The target is a transcription-repair coupling factor from Bacteroidota: MLKTKRRDFIALAGAVIGSAVLVNPLDALAMINPGEKKYVHQVYFWLKSPGNEADKTKLTEGLRTLASIKLIQQIHIGLPAKTERPVIDRSYALSLLLIFNNQKDQEAYQTHPTHLEFVKKYSALWERVQIYDSEDV

The starting binder is a nanobody of 119 residues: QVKLQESGGGLVQPGESLTLSCAVSVRLNDRIILGWYRQAPGKQREMVASIIGVSTTEYLDSVKGRFTVSRDNTKNTVKLQMNSLKPEDTAIYYCNAFDVDGYLGSEYWGQGTQVTVSS

Folding the sequences together gives this model.
Amino acid sequence: MLKTKRRDFIALAGAVIGSAVLVNPLDALAMINPGEKKYVHQVYFWLKSPGNEADKTKLTEGLRTLASIKLIQQIHIGLPAKTERPVIDRSYALSLLLIFNNQKDQEAYQTHPTHLEFVKKYSALWERVQIYDSEDV
Amino acid sequence: QVKLQESGGGLVQPGESLTLSCAVSVRLNDRIILGWYRQAPGKQREMVASIIGVSTTEYLDSVKGRFTVSRDNTKNTVKLQMNSLKPEDTAIYYCNAFDVDGYLGSEYWGQGTQVTVSS
Repeated sequence: MLKTKRRDFIALAGAVIGSAVLVNPLDALAMINPGEKKYVHQVYFWLKSPGNEADKTKLTEGLRTLASIKLIQQIHIGLPAKTERPVIDRSYALSLLLIFNNQKDQEAYQTHPTHLEFVKKYSALWERVQIYDSEDV
Repeated sequence: QVKLQESGGGLVQPGESLTLSCAVSVRLNDRIILGWYRQAPGKQREMVASIIGVSTTEYLDSVKGRFTVSRDNTKNTVKLQMNSLKPEDTAIYYCNAFDVDGYLGSEYWGQGTQVTVSS
């Protein structure tokens, strides 16, 4: 009984493995449009006054203004999640995730007037910023 | 440290023109906001003109159509063309730069240049 089920599972796994060769949605997009890799811009903010809820609210309002930039495909503004593991850094106050269609749009974002004004208006609130930029594999 | 050096101020008659220039000690790029501010005696410093990014400009309402701000990244300069000057334009004019990527300080000010429009 168990032998037959294992052999049937192996045969099904072979068919599933053939289907599992399909790329994920981001890889499929890259194969369809070979010159276009998604770019992810991740920013973590440490406030000068970490316990100041008004400053956190103010920075959150500033981050929301970035959503008007049409170059941005997806935006997420977050707090440290309540997950605890030695490898999880929960020391930041706010996070920002932006997804762009390509490198050119990410570069245009960097010089976009709304982004520059955001930095000018709100940068006095943070003591540290950490940025991670990544592209599709 | 970034240094800003204004020039081109002076005494003029109403209706005349002046060009202010500001030399910036670091290479300009499109992530620097450049601008001109002014302060008249007994008044608060106010923004006169700003260039945000490549070509986005903002102006104080009372100078729109008379003043034009421009930048030359190859010469590391920002200029303010001031036409049709009025006595109310009399002030100390300051060059300002905000560097989005600056580590030790994001905002820089020049020493100022006096513009006097006789009444």

The nanobody begins on a helical stretch of the target, where nonpolar Pro113, Leu116 and Val119 lie among polar Gln110 and Thr111 and charged Glu117 and Lys120. Its binding loops, CDR1, CDR2 and CDR3, all touch this surface. Numbering runs sequentially along each chain and follows no antibody scheme. Every structure and binding effect described here is computed, not measured.

What happens when F98L puts leucine in place of a phenylalanine in the binder's CDR3? Predicted binding is much weaker. Phe98 rests against the target's Val119 and Lys120, and the mutant cannot be placed reliably on the target. Leucine is also hydrophobic, so the size or flatness of the ring may matter.

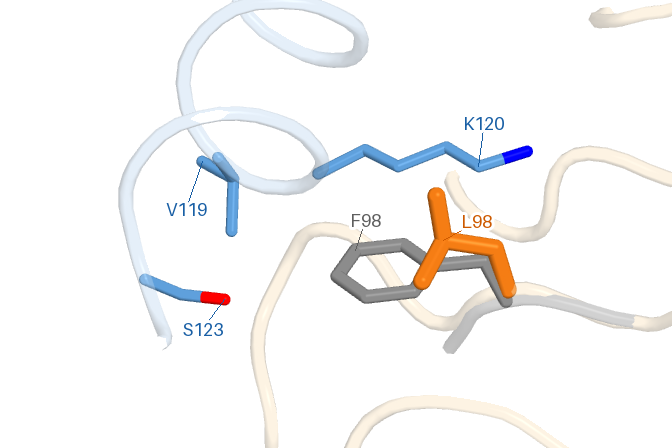
F98L overlaid on the earlier pose, with the old side chain gray, the new one orange and target Val119, Lys120 and Ser123 blue. The close-ups each come from a single predicted structure, whose polar contacts are dashed; the description keeps to bonds found in a majority of the models.

How does proline fare at the same position, in F98P? The edit is predicted to be strongly deleterious, and no dependable complex emerges. Proline probably cannot cover target Val119 and Lys120 as phenylalanine does, and it also restricts the backbone.

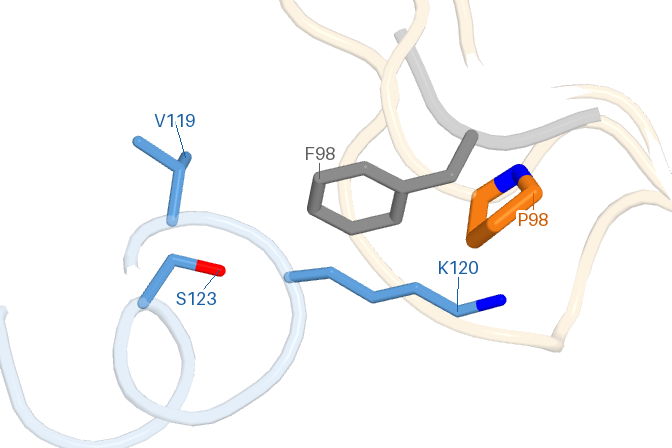
F98P overlaid on the earlier pose, beside target Val119, Lys120 and Ser123.

What if F98H is paired with another CDR3 edit, E107Y? This mutant is far inferior by the score. Histidine offers target Val119 and Lys120 a smaller, more polar ring, while tyrosine replaces a glutamate that only grazes Lys120. The mutant's placement is uncertain, and the effects of the edits cannot be separated.

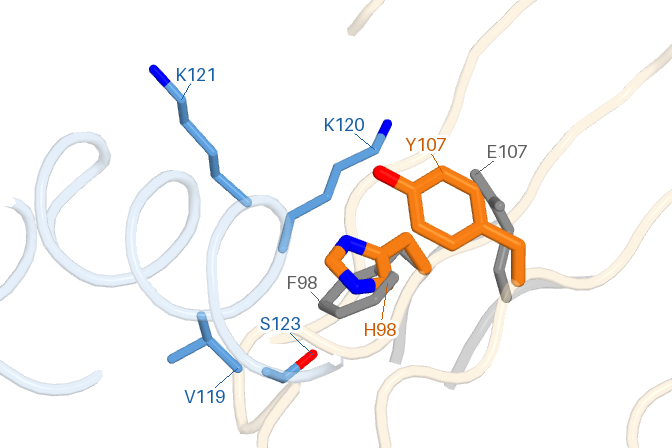
F98H and E107Y on the earlier pose, with target Val119, Lys120, Lys121 and Ser123.

Does an acidic side chain, introduced by F98D, suit the binder? Predicted binding is far weaker. Aspartate could in principle pair with target Lys120, but no convincing pose results. Phe98 plausibly serves as a nonpolar cover for target Val119 and the lysine's carbon chain, a role a short acid would fill poorly.

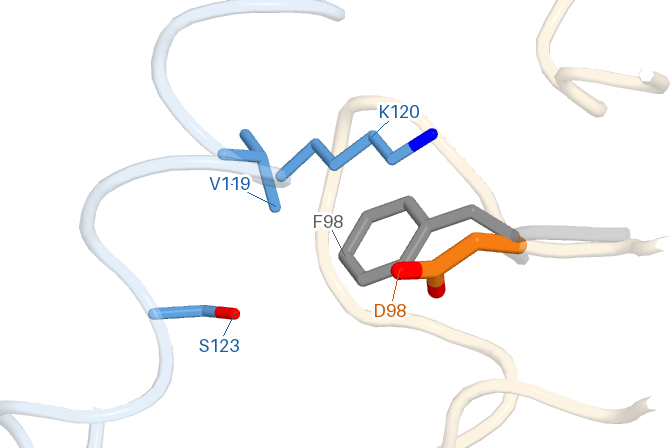
F98D on the earlier pose, near target Val119, Lys120 and Ser123.

What does reversing a CDR3 charge with E107R do? It is predicted to be very harmful. Binder Glu107 makes only glancing contact with target Lys120, yet the mutant has no reliable pose. Charges act at a distance, so attraction to the lysine may have turned into repulsion.

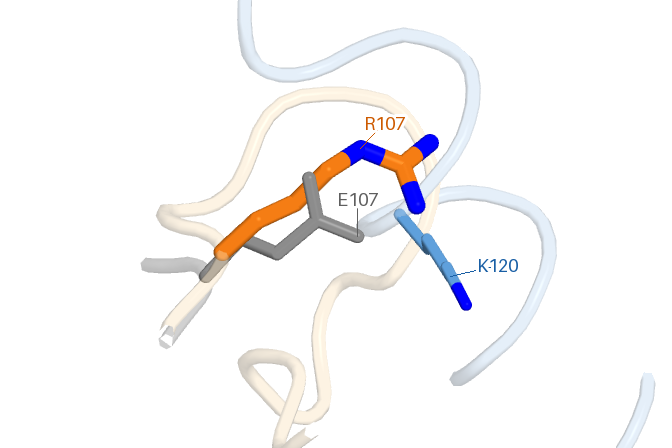
E107R superimposed on the earlier pose, with target Lys120.

And if E107I makes that position nonpolar? Predicted binding is again much weaker, with the placement unresolved. Repulsion cannot explain an uncharged replacement, so loss of the negative charge near target Lys120 better fits both mutants. The faint contact alone does not account for so large an effect.

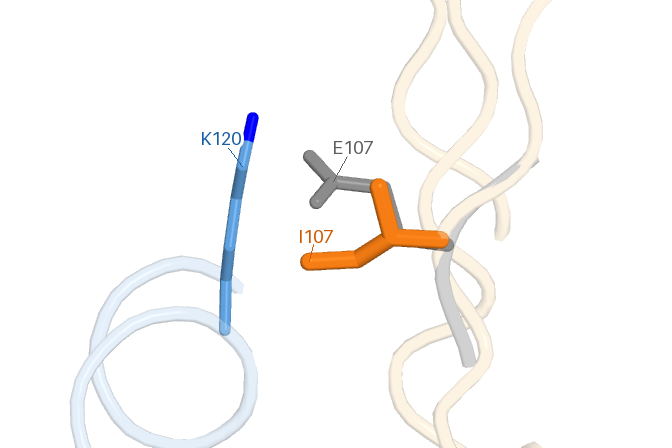
E107I superimposed on the earlier pose, with target Lys120.

How do I52A in CDR2 and F98K in CDR3 work together? The pair is predicted to be highly deleterious and yields no trustworthy pose. Alanine shortens a side chain that lay against target Pro113, Leu116 and Glu117, while lysine would bring positive charge near target Lys120. Either could contribute.

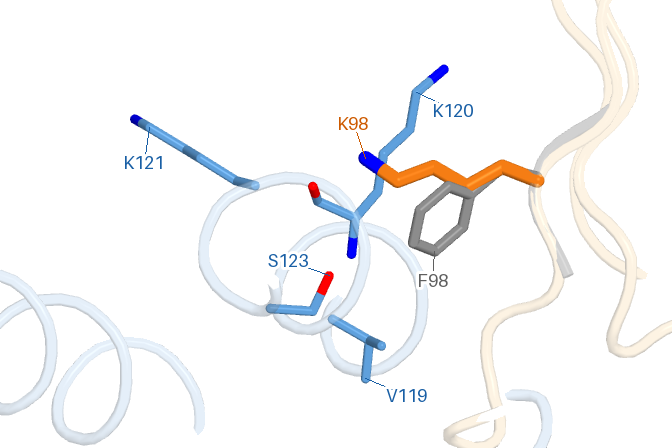
F98K on the earlier pose, beside target Val119, Lys120, Lys121 and Ser123.

What comes of combining R31E in CDR1 with F98L? The mutant is far inferior by the score to the starting sequence, which remains the best design so far. Binder Arg31 originally leans on target Gln110 and Leu116, and the mutant's contacts are uncertain. Because F98L alone is already predicted to be very harmful, this says little about R31E.

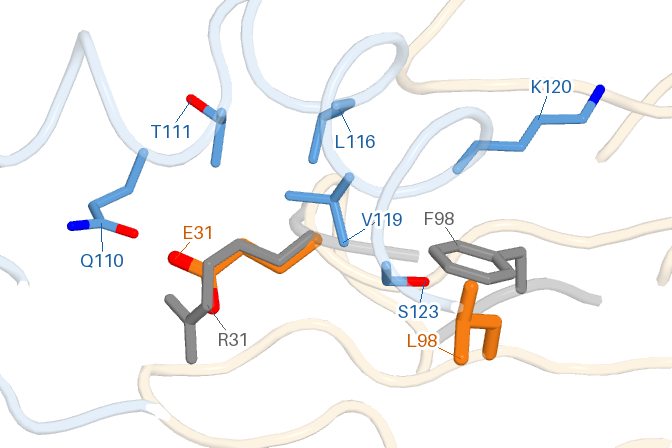
R31E and F98L with target Gln110, Thr111, Leu116, Val119, Lys120 and Ser123.

What about I33L in CDR1 together with T56S in CDR2? Predicted binding is much stronger, and this becomes the best design so far. Leu33 keeps isoleucine's contacts with target Leu116 and Lys120, and Ser56, a methyl group smaller than threonine, still touches target Pro113. Elsewhere, binder Tyr103 gains a hydrogen bond to target His41 and packing against His41 and Val43, while binder Arg31 leaves target Gln110. The binder may be settling differently, though the local contacts do not show why.

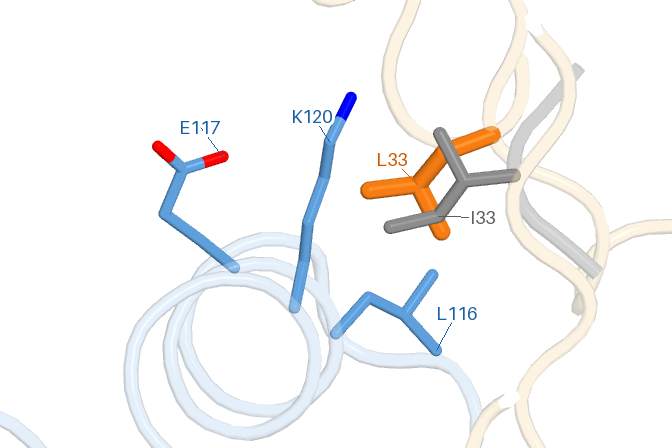
I33L beside target Leu116, Glu117 and Lys120.

What happens if L33I restores the isoleucine while Ser56 stays? The edit is predicted to be beneficial and is carried forward. Both isomers touch target Leu116 and Lys120, and binder Asn96 loses a hydrogen bond to Lys120, so the contacts do not explain the gain. This mutant differs from the start only by T56S, which isolates that edit as the source of the large predicted improvement.

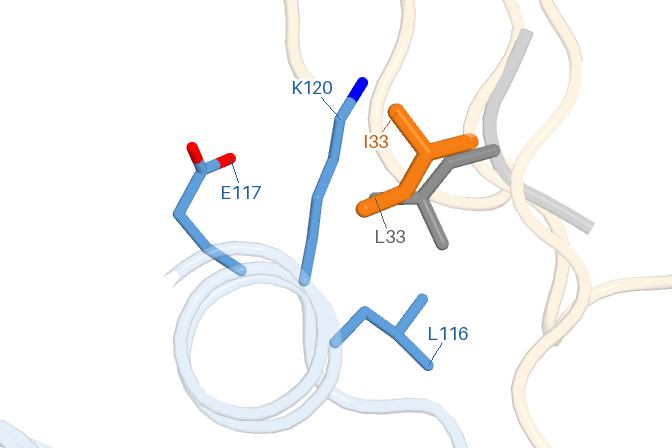
L33I beside target Leu116, Glu117 and Lys120.

How does the same CDR1 position respond to a polar residue, in I33Q? The mutant is far inferior by the score, so Ile33 stays. Glutamine still touches target Leu116 and Lys120 and adds a hydrogen bond to the backbone of Leu116. That bond may not repay the cost of stripping water from an amide on a largely nonpolar patch.

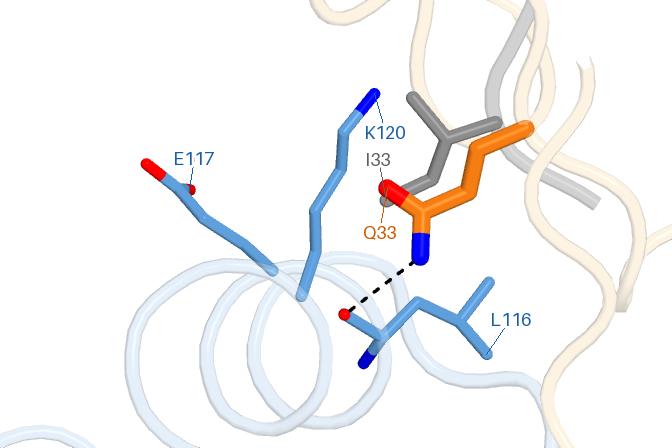
I33Q with target Leu116, Glu117 and Lys120.

What is the effect of Y103F, which removes a hydroxyl from CDR3? Predicted binding is weaker, and the edit is dropped. In the best design so far, Tyr103 occupies a target pocket formed by strand residues His41, Val43, Phe45, Val129 and Ile131, helical Tyr109, His115 and Phe118, and loop residue Trp126. Phenylalanine retains most of this packing and a backbone hydrogen bond to Trp126, but loses its contacts with His41 and Tyr109, hydrogen bonds included. Binder Asn96 regains its bond to target Lys120, apparently without making up for the hydroxyl.

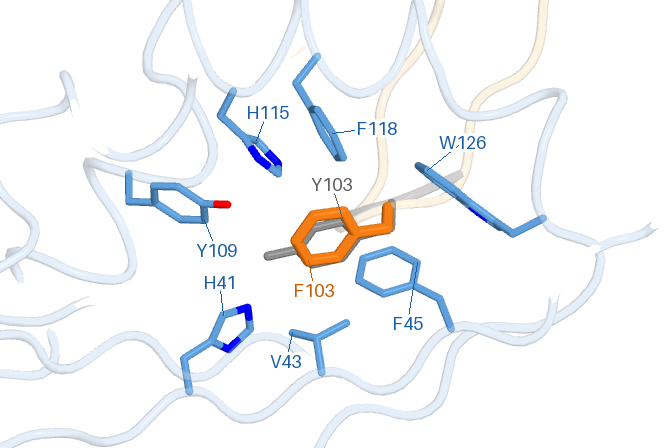
Y103F among target His41, Val43, Phe45, Tyr109, His115, Phe118 and Trp126.

What if G102D gives the neighbouring CDR3 position an acidic side chain? The edit is predicted to be helpful and joins the best design so far. Glycine offers just a backbone hydrogen bond to target His115. Aspartate preserves it, adds a hydrogen bond to target Gln110 and rests against target Ile131. These additions at the pocket's edge probably help hold the loop in place.

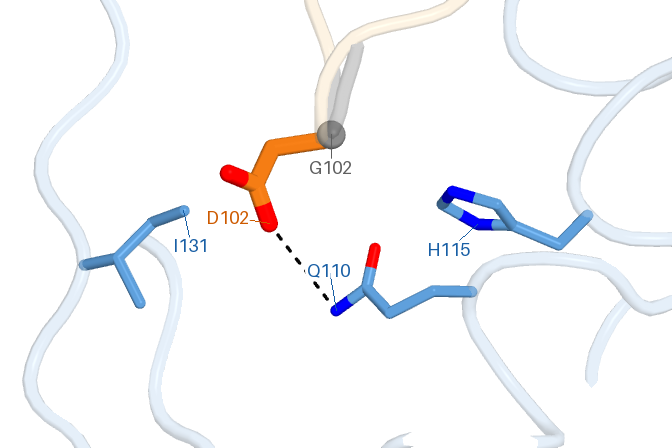
G102D with target Gln110, His115 and Ile131.

How does a small, branched residue fare in Y103V? Predicted binding is much weaker, so tyrosine is retained. Valine still reaches target Phe45, Trp126 and Val129 and keeps the backbone bond to Trp126. It gives up the rest of the pocket, including the hydrogen bonds to His41 and Tyr109, and likely leaves the space underfilled.

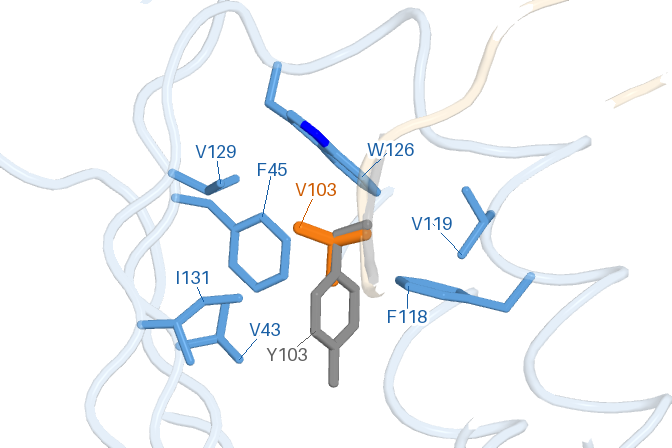
Y103V among target Val43, Phe45, Phe118, Val119, Trp126, Val129 and Ile131.

What results from D30N in CDR1 combined with G105L in CDR3? The pair is predicted to be deleterious, and neither edit is kept. Asn30 touches target Thr111 as aspartate did. Leu105 presses against target Val119 and Lys120, where glycine only brushed Val119, but binder Phe98 loses its own contact with that valine. Leucine may be crowding the ring aside, although the charge lost at position 30 could also matter.

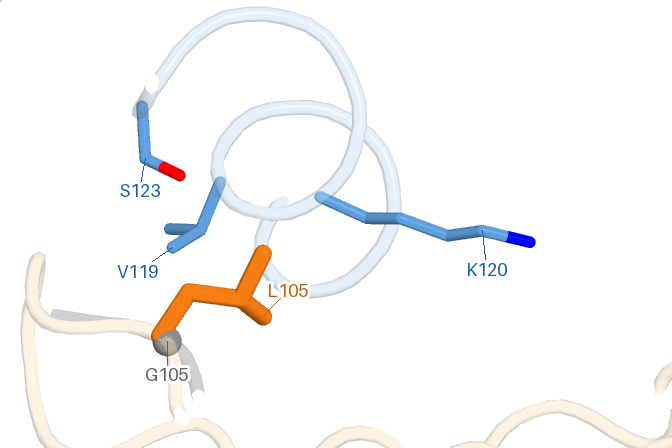
G105L beside target Val119, Lys120 and Ser123.

How does a larger aromatic residue compare, in Y103W? It is predicted to be very harmful and is not adopted. Tryptophan keeps the backbone bond to target Trp126, but packs only against target Val129 and Ile131 and lacks tyrosine's bonds to His41 and Tyr109. Binder Asp102 also loses its hold on target Gln110, His115 and Ile131, suggesting that the bulky ring fits poorly and displaces the loop.

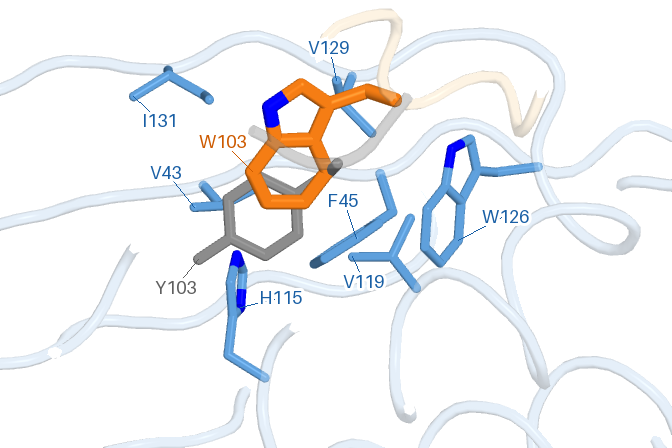
Y103W among target Val43, Phe45, His115, Val119, Trp126, Val129 and Ile131.

The best design overall carries T56S and G102D, and its predicted binding is much stronger than that of the start, with a confidently modelled interface: QVKLQESGGGLVQPGESLTLSCAVSVRLNDRIILGWYRQAPGKQREMVASIIGVSSTEYLDSVKGRFTVSRDNTKNTVKLQMNSLKPEDTAIYYCNAFDVDDYLGSEYWGQGTQVTVSS

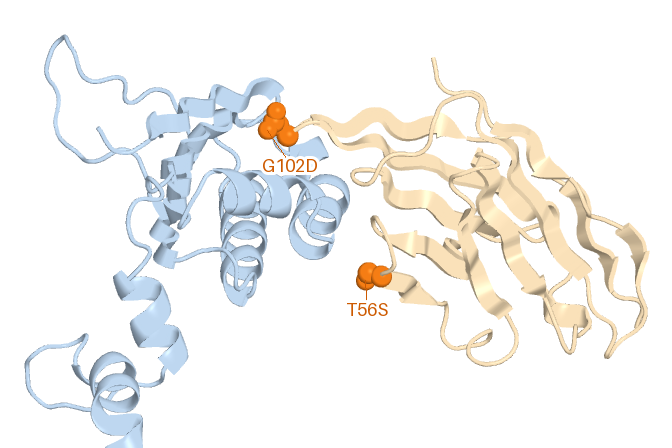
The final complex, with the target pale blue, the binder pale orange and the side chains from T56S and G102D as orange spheres.

The predictions favor a binder that fills the target's pocket with Tyr103, whose ring meets the nonpolar lining while its hydroxyl reaches target His41 and Tyr109. Next to it, they prefer aspartate to glycine at binder position 102, within reach of target Gln110. Along the helix, they favor binder Phe98 over target Val119 and Lys120, binder Ile33 against target Leu116, and the small binder Ser56 beside target Pro113. Binder Ile52 and Val100 add hydrophobic contact, though neither is tested alone, and the acidic Glu107 appears worth keeping.

In the binder, the predictions argue against shrinking or enlarging Tyr103 or removing its hydroxyl, replacing Phe98, making position 33 polar, and putting a basic or aliphatic residue at 107. They also caution that an added contact may not pay if it buries a polar group or displaces existing packing.